Side-chain replacements in a minibinder against a bacterial ferredoxin-type protein

The target, a bacterial 4Fe-4S ferredoxin-type domain-containing protein: MAESLNKEKARRAASHPDRPGDRCRAEPGAFRPVVNRNRCEAKGDCVEVCPYQVFEVARIESADFEALSLRGKLKVLVHGRKTAYTPNAAQCQACGLCVVACPEKAIALVPAPAPG

The starting binder, an 88-residue minibinder: GKEMEEKLKYMREILEEAKKLFEEVGFNLYYELDKNGLTIKYADISSGKPEYFSLDPNELKEMSLEELREWFEKEFEKIVDAREKLQQ

Computed backbone of the complex, before any changes:
């Protein structure tokens, strides 16, 4: 059963006027969230609101760190060398909660590549 | 105390790594840090006009760790902005 770790924060996100919400709801795997790591501050609002446990905040991998702008590297450094990953992106149903809950506006929903 | 020591440790770690990142892009960053405050000097290696910013001991003592993170982010942003203007 899908359930957010922080129901109050998820409820506020669900009522947000900019939420790309029910109109974009889709089968699991049709859309995926993409994290702009130059903006991400690893606050974990995405983890807290996602009902499908798509996100994990973890130490940034070396390749991802090297790809950051200077500004992005300094931001990640200041915030403990962590970033948001999407290990369960296949479970995303495009509810839009993560998009509006992120205080840095670091997350966008995009169509996943078509299977096969 | 212990909270101050944790702040100083966090700040030293950030400043040492930031120094390396700035040097990679041609920018010198120097700092002096102890319980009596922080002073940072920075300059583009090629142009040489130094800027500086600081935290005095009262500011350092009063700031929470979250406030220090926000302060570092703002100050590093100023340095990056200054560097970008020199490249234009």
């Amino acid at each position: 059963m899908a359930e957010s770790l922080n129901k109050e924060k998820a409820r506020r996100a669900a009522s947000h006027p900019d939420r790309p919400g029910d109109r974009c709801r889709a089968e699991p795997g049709a859309f995926r969230p993409v994290v702009n790591r130059n903006r991400c501050e690893a606050k974990g609002d995405c983890v807290e609101v996602c009902p499908y446990q798509v996100f994990e905040v973890a130490r940034i991998e070396s390749a991802d760190f090297e790809a950051l702008s200077l500004r992005g590297k300094l931001k990640v450094l200041v915030h403990g060398r962590k970033t948001a990953y999407t290990p369960n992106a296949a479970q995303c149903q495009a509810c839009g909660l993560c998009v509006v809950a992120c205080p840095e506006k670091a997350i966008a929903l995009v169509p996943a590549p078509a299977p096969g | 105390g212990k909270e101050m020591e944790e702040k100083l440790k966090y700040m030293r770690e950030i400043l040492e790594e930031a120094k390396k990142l700035f040097e990679e892009v041609g920018f010198n960053l120097y700092y002096e840090l102890d319980k009596n405050g922080l002073t940072i000097k920075y300059a583009d290696i090629s142009s040489g006009k130094p800027e500086y910013f600081s935290l005095d001991p009262n500011e350092l003592k009063e700031m929470s760790l979250e406030e220090l993170r926000e302060w570092f982010e703002k100050e590093f942003e100023k340095i990056v902005d200054a560097r970008e203007k020199l490249q234009q």

The site is a largely helical stretch of the target, with hydrophobic F65, L70, L74, L77 and V78 set among basic R71, K73 and K75, followed by H79 and the loop residue R81. The binder faces it with helices 1 and 3. Nothing here has been made or assayed; all structures and binding effects are computed. Each mutant is built on the current lead, initially the starting binder, and compared with it.

1. The Y10R, R83Q mutant is predicted to bind far more loosely than the current lead, and has no reliable pose. Binder Y10 in helix 1 had hydrogen-bonded to the backbone of target V78, whereas R83 only grazed target L70. Swapping a ring for a positive charge beside a basic site is the likelier cause.

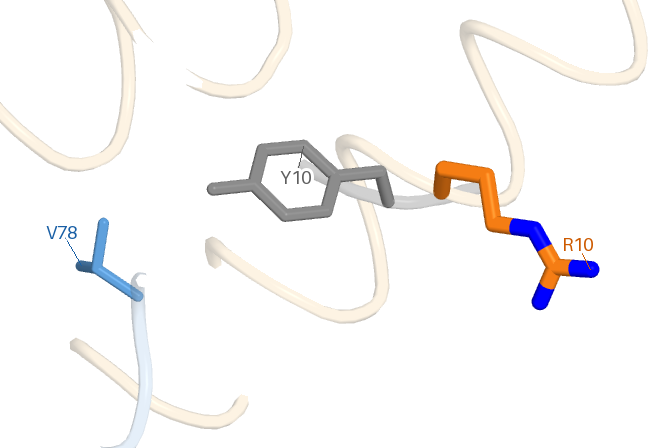
Y10R near target V78, overlaid on the lead's pose, with the old side chain gray, the new one orange and target residues blue. Here and below, any dashes link polar atoms that lie close in one sampled model; the discussion ignores those that don't recur across predictions.

2. F22W with E73K is predicted to harm binding. Binder W22 keeps the contacts with target L70 and L74. Binder K73 turns a repulsion with target E41 into a salt bridge, but gives up the glutamate's bonds to target K75 and H79. Meanwhile, binder E77 loses target R71 and binder E70 nears target E41, which may outweigh the new bridge.

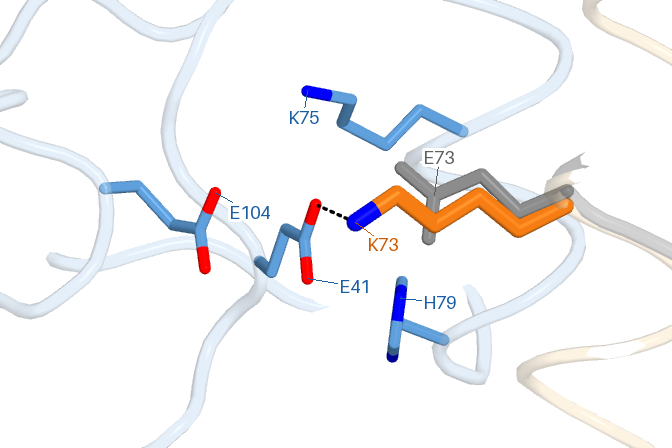
E73K with target E41, K75, H79 and E104.

3. After F72H and E77D, the modelled interface is about as stable as before. Binder D77 retains the salt bridge to target R71 without the glutamate's packing. H72 only brushes target V78, and binder I14 slips off that residue. Some thinning of these contacts appears tolerable.

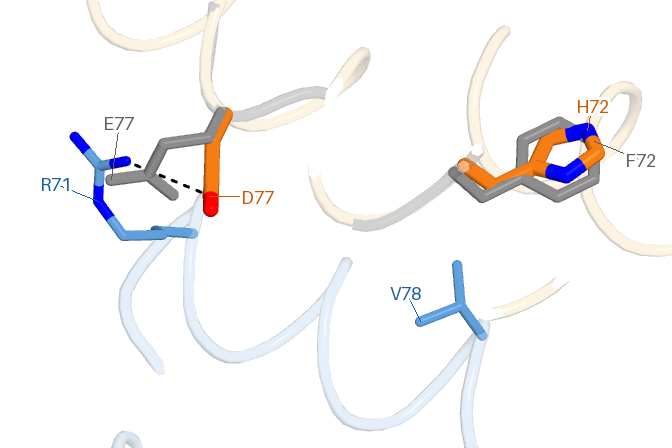
E77D and F72H with target R71 and V78.

4. The L21E, E73D mutant is judged far worse in predicted binding, with no dependable pose. Binder L21 had rested against target F65, K73 and L74, and a carboxylate would be costly to bury there. The shorter D73 might also miss target K75 and H79.

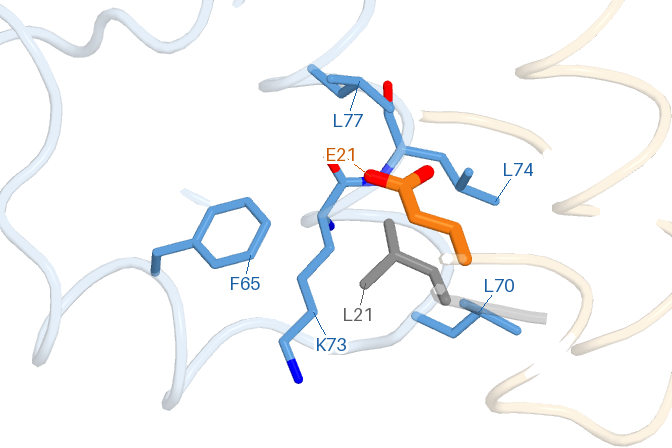
L21E overlaid on the lead's pose, with target F65, L70, K73, L74 and L77.

5. E17A with L21K likely gives a much looser binder, and the model cannot place it with confidence. Alanine trims a side chain that lay on target L77, while lysine brings a positive charge toward target K73 and L74. Both charges have now fared badly at binder position 21, suggesting a need for a hydrophobe, though neither was tried alone.

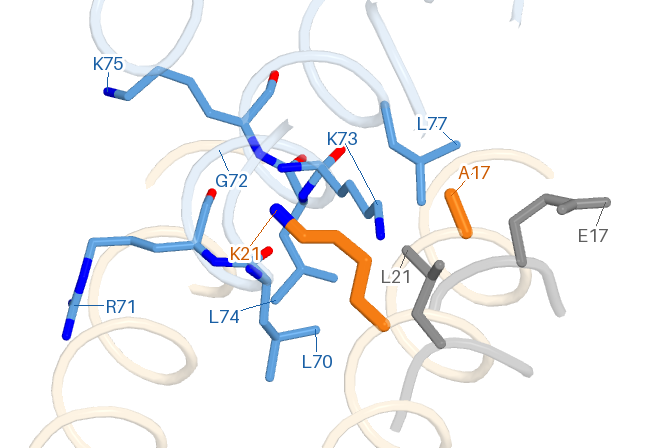
L21K and E17A overlaid on the lead's pose, near target K73, L74 and L77.

6. For predicted binding, A18D, E77A and D81Y together are very harmful, leaving no credible pose. Binder E77 and D81 both formed salt bridges with target R71, and neither replacement can. A18D also puts a charge at the edge of target L74 and L77. Either effect could be responsible.

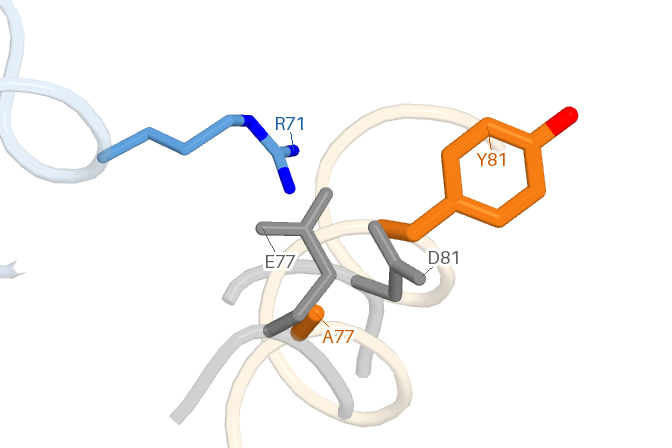
D81Y and E77A overlaid on the lead's pose, beside target R71.

7. The interface after R69Y, E77Q and D81K is expected to be much less stable, and its geometry is unresolved. Two binder acids again vanish from beside target R71, this time with a potentially repulsive lysine among the replacements. The rigid Y69 may also fit poorly where arginine lay against target V78.

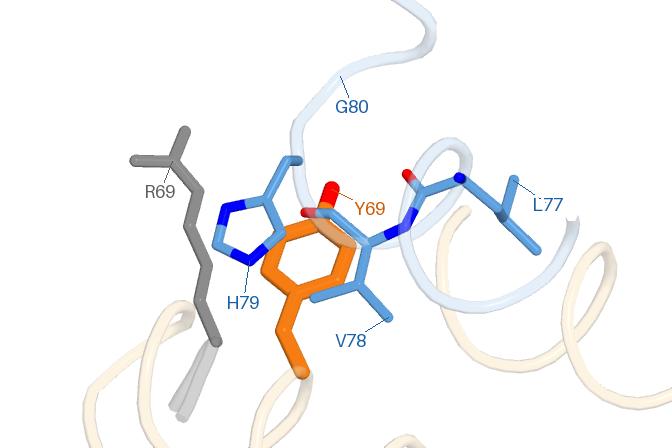
R69Y overlaid on the lead's pose, with target L77, V78, H79 and G80.

8. The E73K, E77R, D81E mutant is judged equivalent to the current lead in computed binding. Binder K73 pairs with target E41 but sits near target K43. R77 hardly meets target R71, while E81 preserves its bridge to it. Position 77 evidently need not be acidic, and E73K alone may not explain mutant 2.

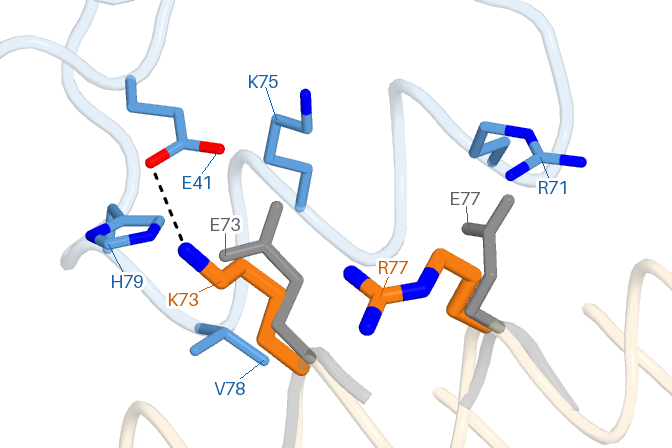
E73K and E77R with target E41, R71, K75, V78 and H79.

9. With E17R, E73I and V80I, binding is likely on par with the current lead. Binder I73 trades charged contacts for packing against target V78 and H79, and I80 additionally reaches target L74. R17 still lies on target L77 but approaches target R59 and R81, so repulsion may cancel any gain from packing.

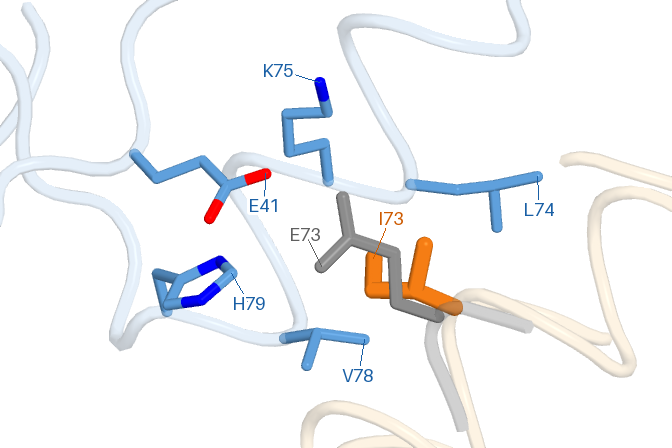
E73I with target E41, L74, K75, V78 and H79.

10. E73V with F76V is predicted to damage binding severely, and no trustworthy pose emerges. Binder F76 had spanned target L74 and V78, a reach valine probably lacks. Since position 73 has just accepted a similar branched hydrophobe, suspicion falls mainly on F76V.

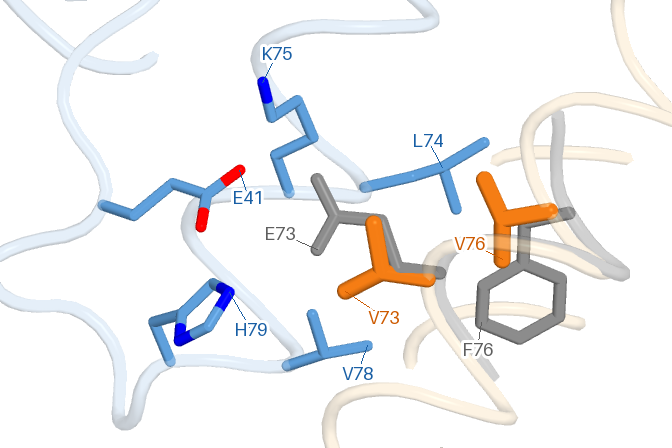
E73V and F76V overlaid on the lead's pose, with target E41, L74, K75, V78 and H79.

11. After I14V, R69K and E77N, the modelled interface is more stable, and this mutant becomes the current lead. Binder V14 keeps target V78 but releases target L77, which binder L21 picks up. K69 adds target H79 to its contact with V78. N77 gives up the bridge to target R71, and binder F22 leaves target L70. These mixed shifts do not clearly explain the gain or single out one replacement.

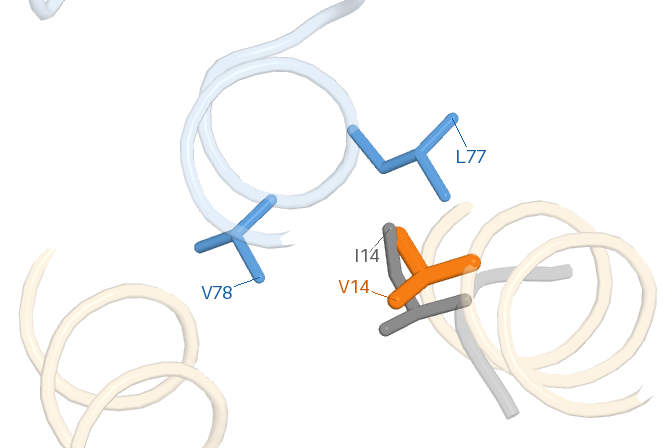
I14V with target L77 and V78.

12. The Y10H, E84Q mutant is judged worse than the new lead in predicted binding. Binder H10 keeps the backbone hydrogen bond to target V78 but no longer packs against it. Neutral Q84 loses the salt bridge to target R71, which may matter more now that position 77 supplies none.

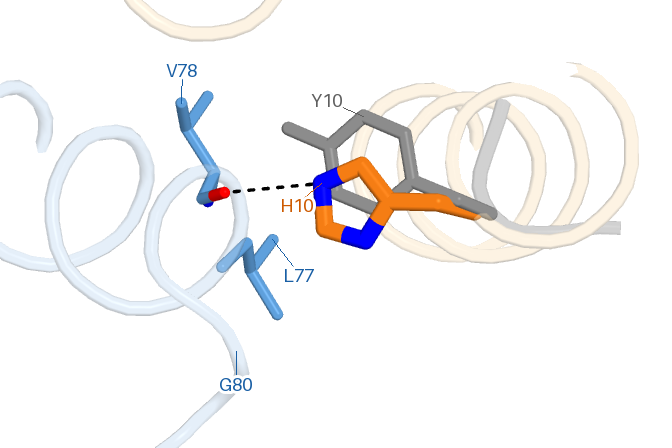
Y10H with target L77, V78 and G80.

13. E24K, K35E and E73L likely leave affinity where it was. Binder K24 just skims target E66, and loop position 35 makes no lasting contact. L73 exchanges polar bonds for packing on target L74, K75 and V78. Neighbouring contacts shuffle, with binder F72 gaining target L74 and F76 losing target V78, apparently an even trade.

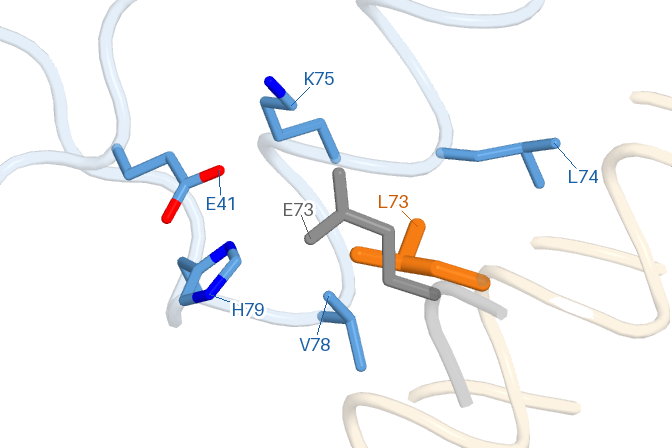
E73L with target E41, L74, K75, V78 and H79.

14. For binding, Y10I, E17Q and N77Q are computed to be harmful together. Binder I10 loses steady contact with the target, and Q17 reduces the lead's salt bridge with target R81 to a hydrogen bond. Q77 gains contacts with target R71 and L74, but binder L21 leaves target F65 and L74, and F76 leaves target V78. The lost packing plausibly dominates.

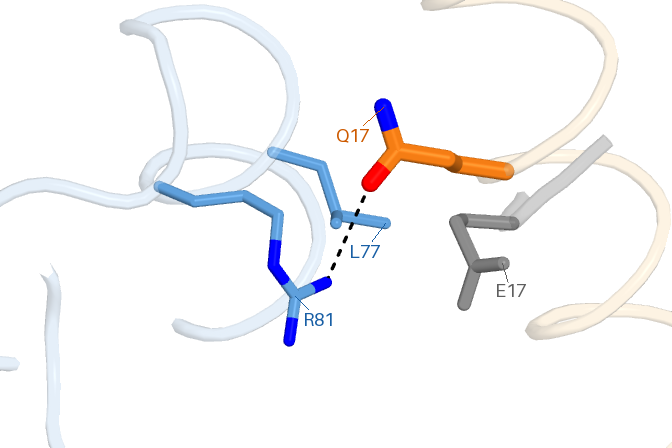
E17Q with target L77 and R81.

15. The interface after E17A and F76M is predicted to be as stable as before. Binder A17 still touches target L77 without bridging to target R81, so that bridge seems dispensable, and L21K looks the likelier cause in mutant 5. M76 keeps target L74 while losing V78; a long hydrophobe can apparently stand in for the ring.

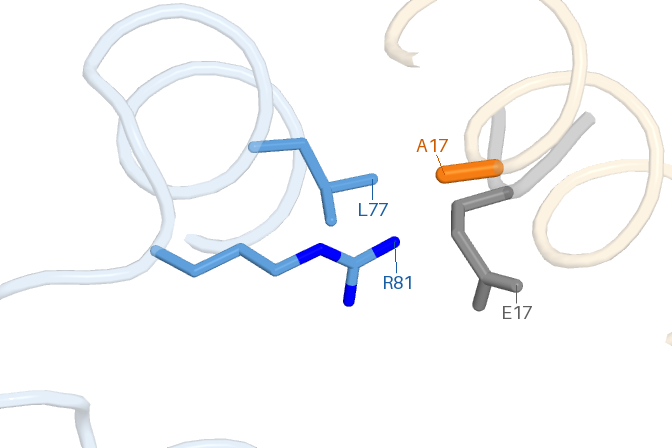
E17A with target L77 and R81.

16. The E17D, E73V mutant is judged better in predicted binding and becomes the current lead. Binder D17 holds target L77 and R81 with a shorter, less flexible chain. V73 packs on target V78 and ends the repulsion with target E41, at the cost of bonds to target K75 and H79. Isoleucine and leucine there came with no net gain, so valine's size, D17 or both may be responsible.

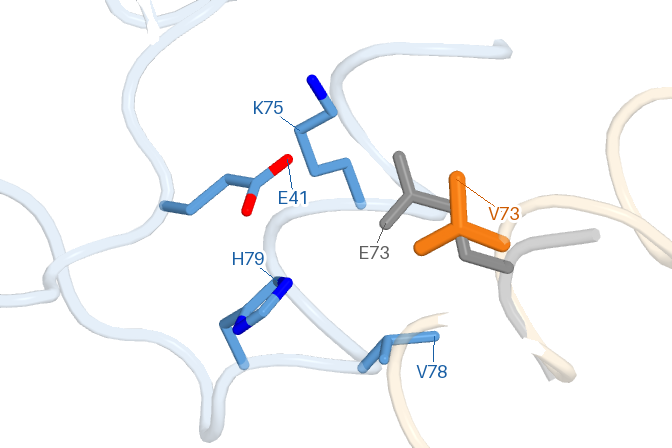
E73V with target E41, K75, V78 and H79.

17. The Y10F, N58K, E75A mutant likely binds as tightly as the current lead, which stays in place. Binder positions 58 and 75 make no sustained target contact. F10 loses the hydrogen bond and only grazes target V78. Given the results with arginine, histidine and isoleucine, a six-membered ring may matter more here than the hydroxyl.

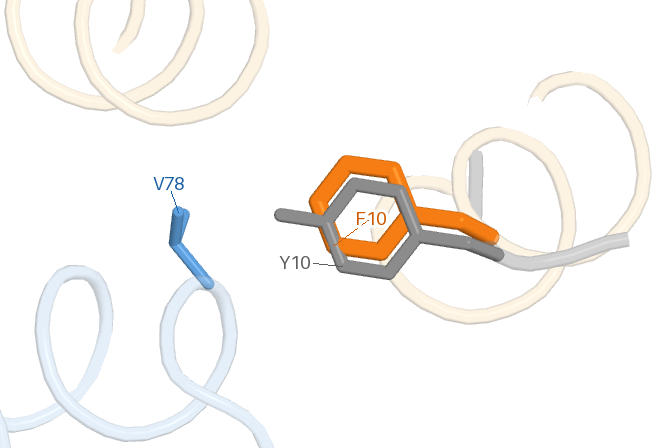
Y10F with target V78.

18. F72S with F76E is predicted to be very harmful to binding, and yields no convincing pose. Both binder rings had covered target V78, with F76 also on target L74. A small polar residue and an acid probably leave this hydrophobic surface without a suitable partner.

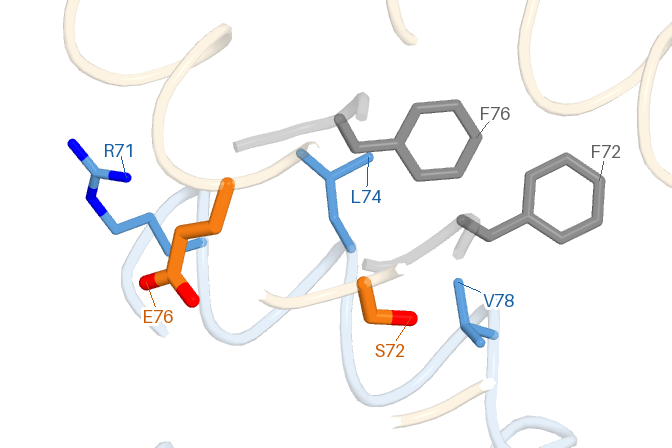
F76E and F72S overlaid on the lead's pose, with target R71, L74 and V78.

The best design overall is mutant 16, carrying I14V, E17D, R69K, E73V and E77N. Its modelled interface is confident, and its predicted binding is far better than the starting binder's.

Its sequence: GKEMEEKLKYMREVLEDAKKLFEEVGFNLYYELDKNGLTIKYADISSGKPEYFSLDPNELKEMSLEELKEWFVKEFNKIVDAREKLQQ

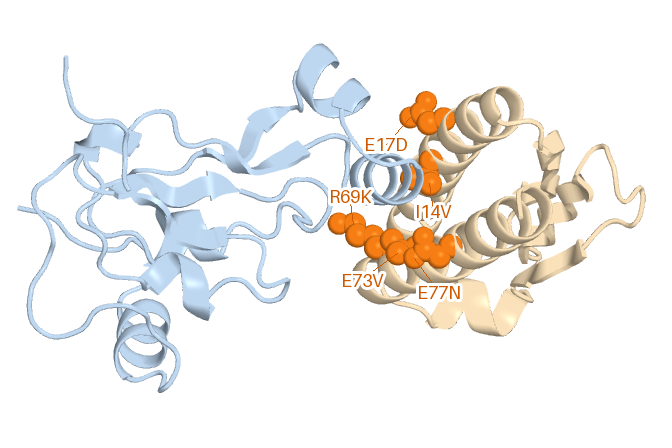
The whole final complex, with the target pale blue, the binder pale orange and side chains that differ from the start as orange spheres.

The predictions favor a binder that covers target L70, L74, L77 and V78 with hydrophobic side chains and offers acids to the flanking arginines. Because replacements came in groups, each position's preference is an inference. The core appears to need leucine at binder position 21 and a large hydrophobe, phenylalanine or methionine, at 76. F22, F72 and V80 extend that surface, and tyrosine or phenylalanine suits position 10. The favored combination adds V14, K69 and V73 around target V78.

At the rim, the predictions favor acids at binder positions 81 and 84 for target R71, while position 77 can do without one. Aspartate at 17 suits target R81, although that bridge seems optional. They argue against charges at 21, valine or glutamate at 76, losing the six-membered ring at 10, and stripping several acids from around target R71 at once.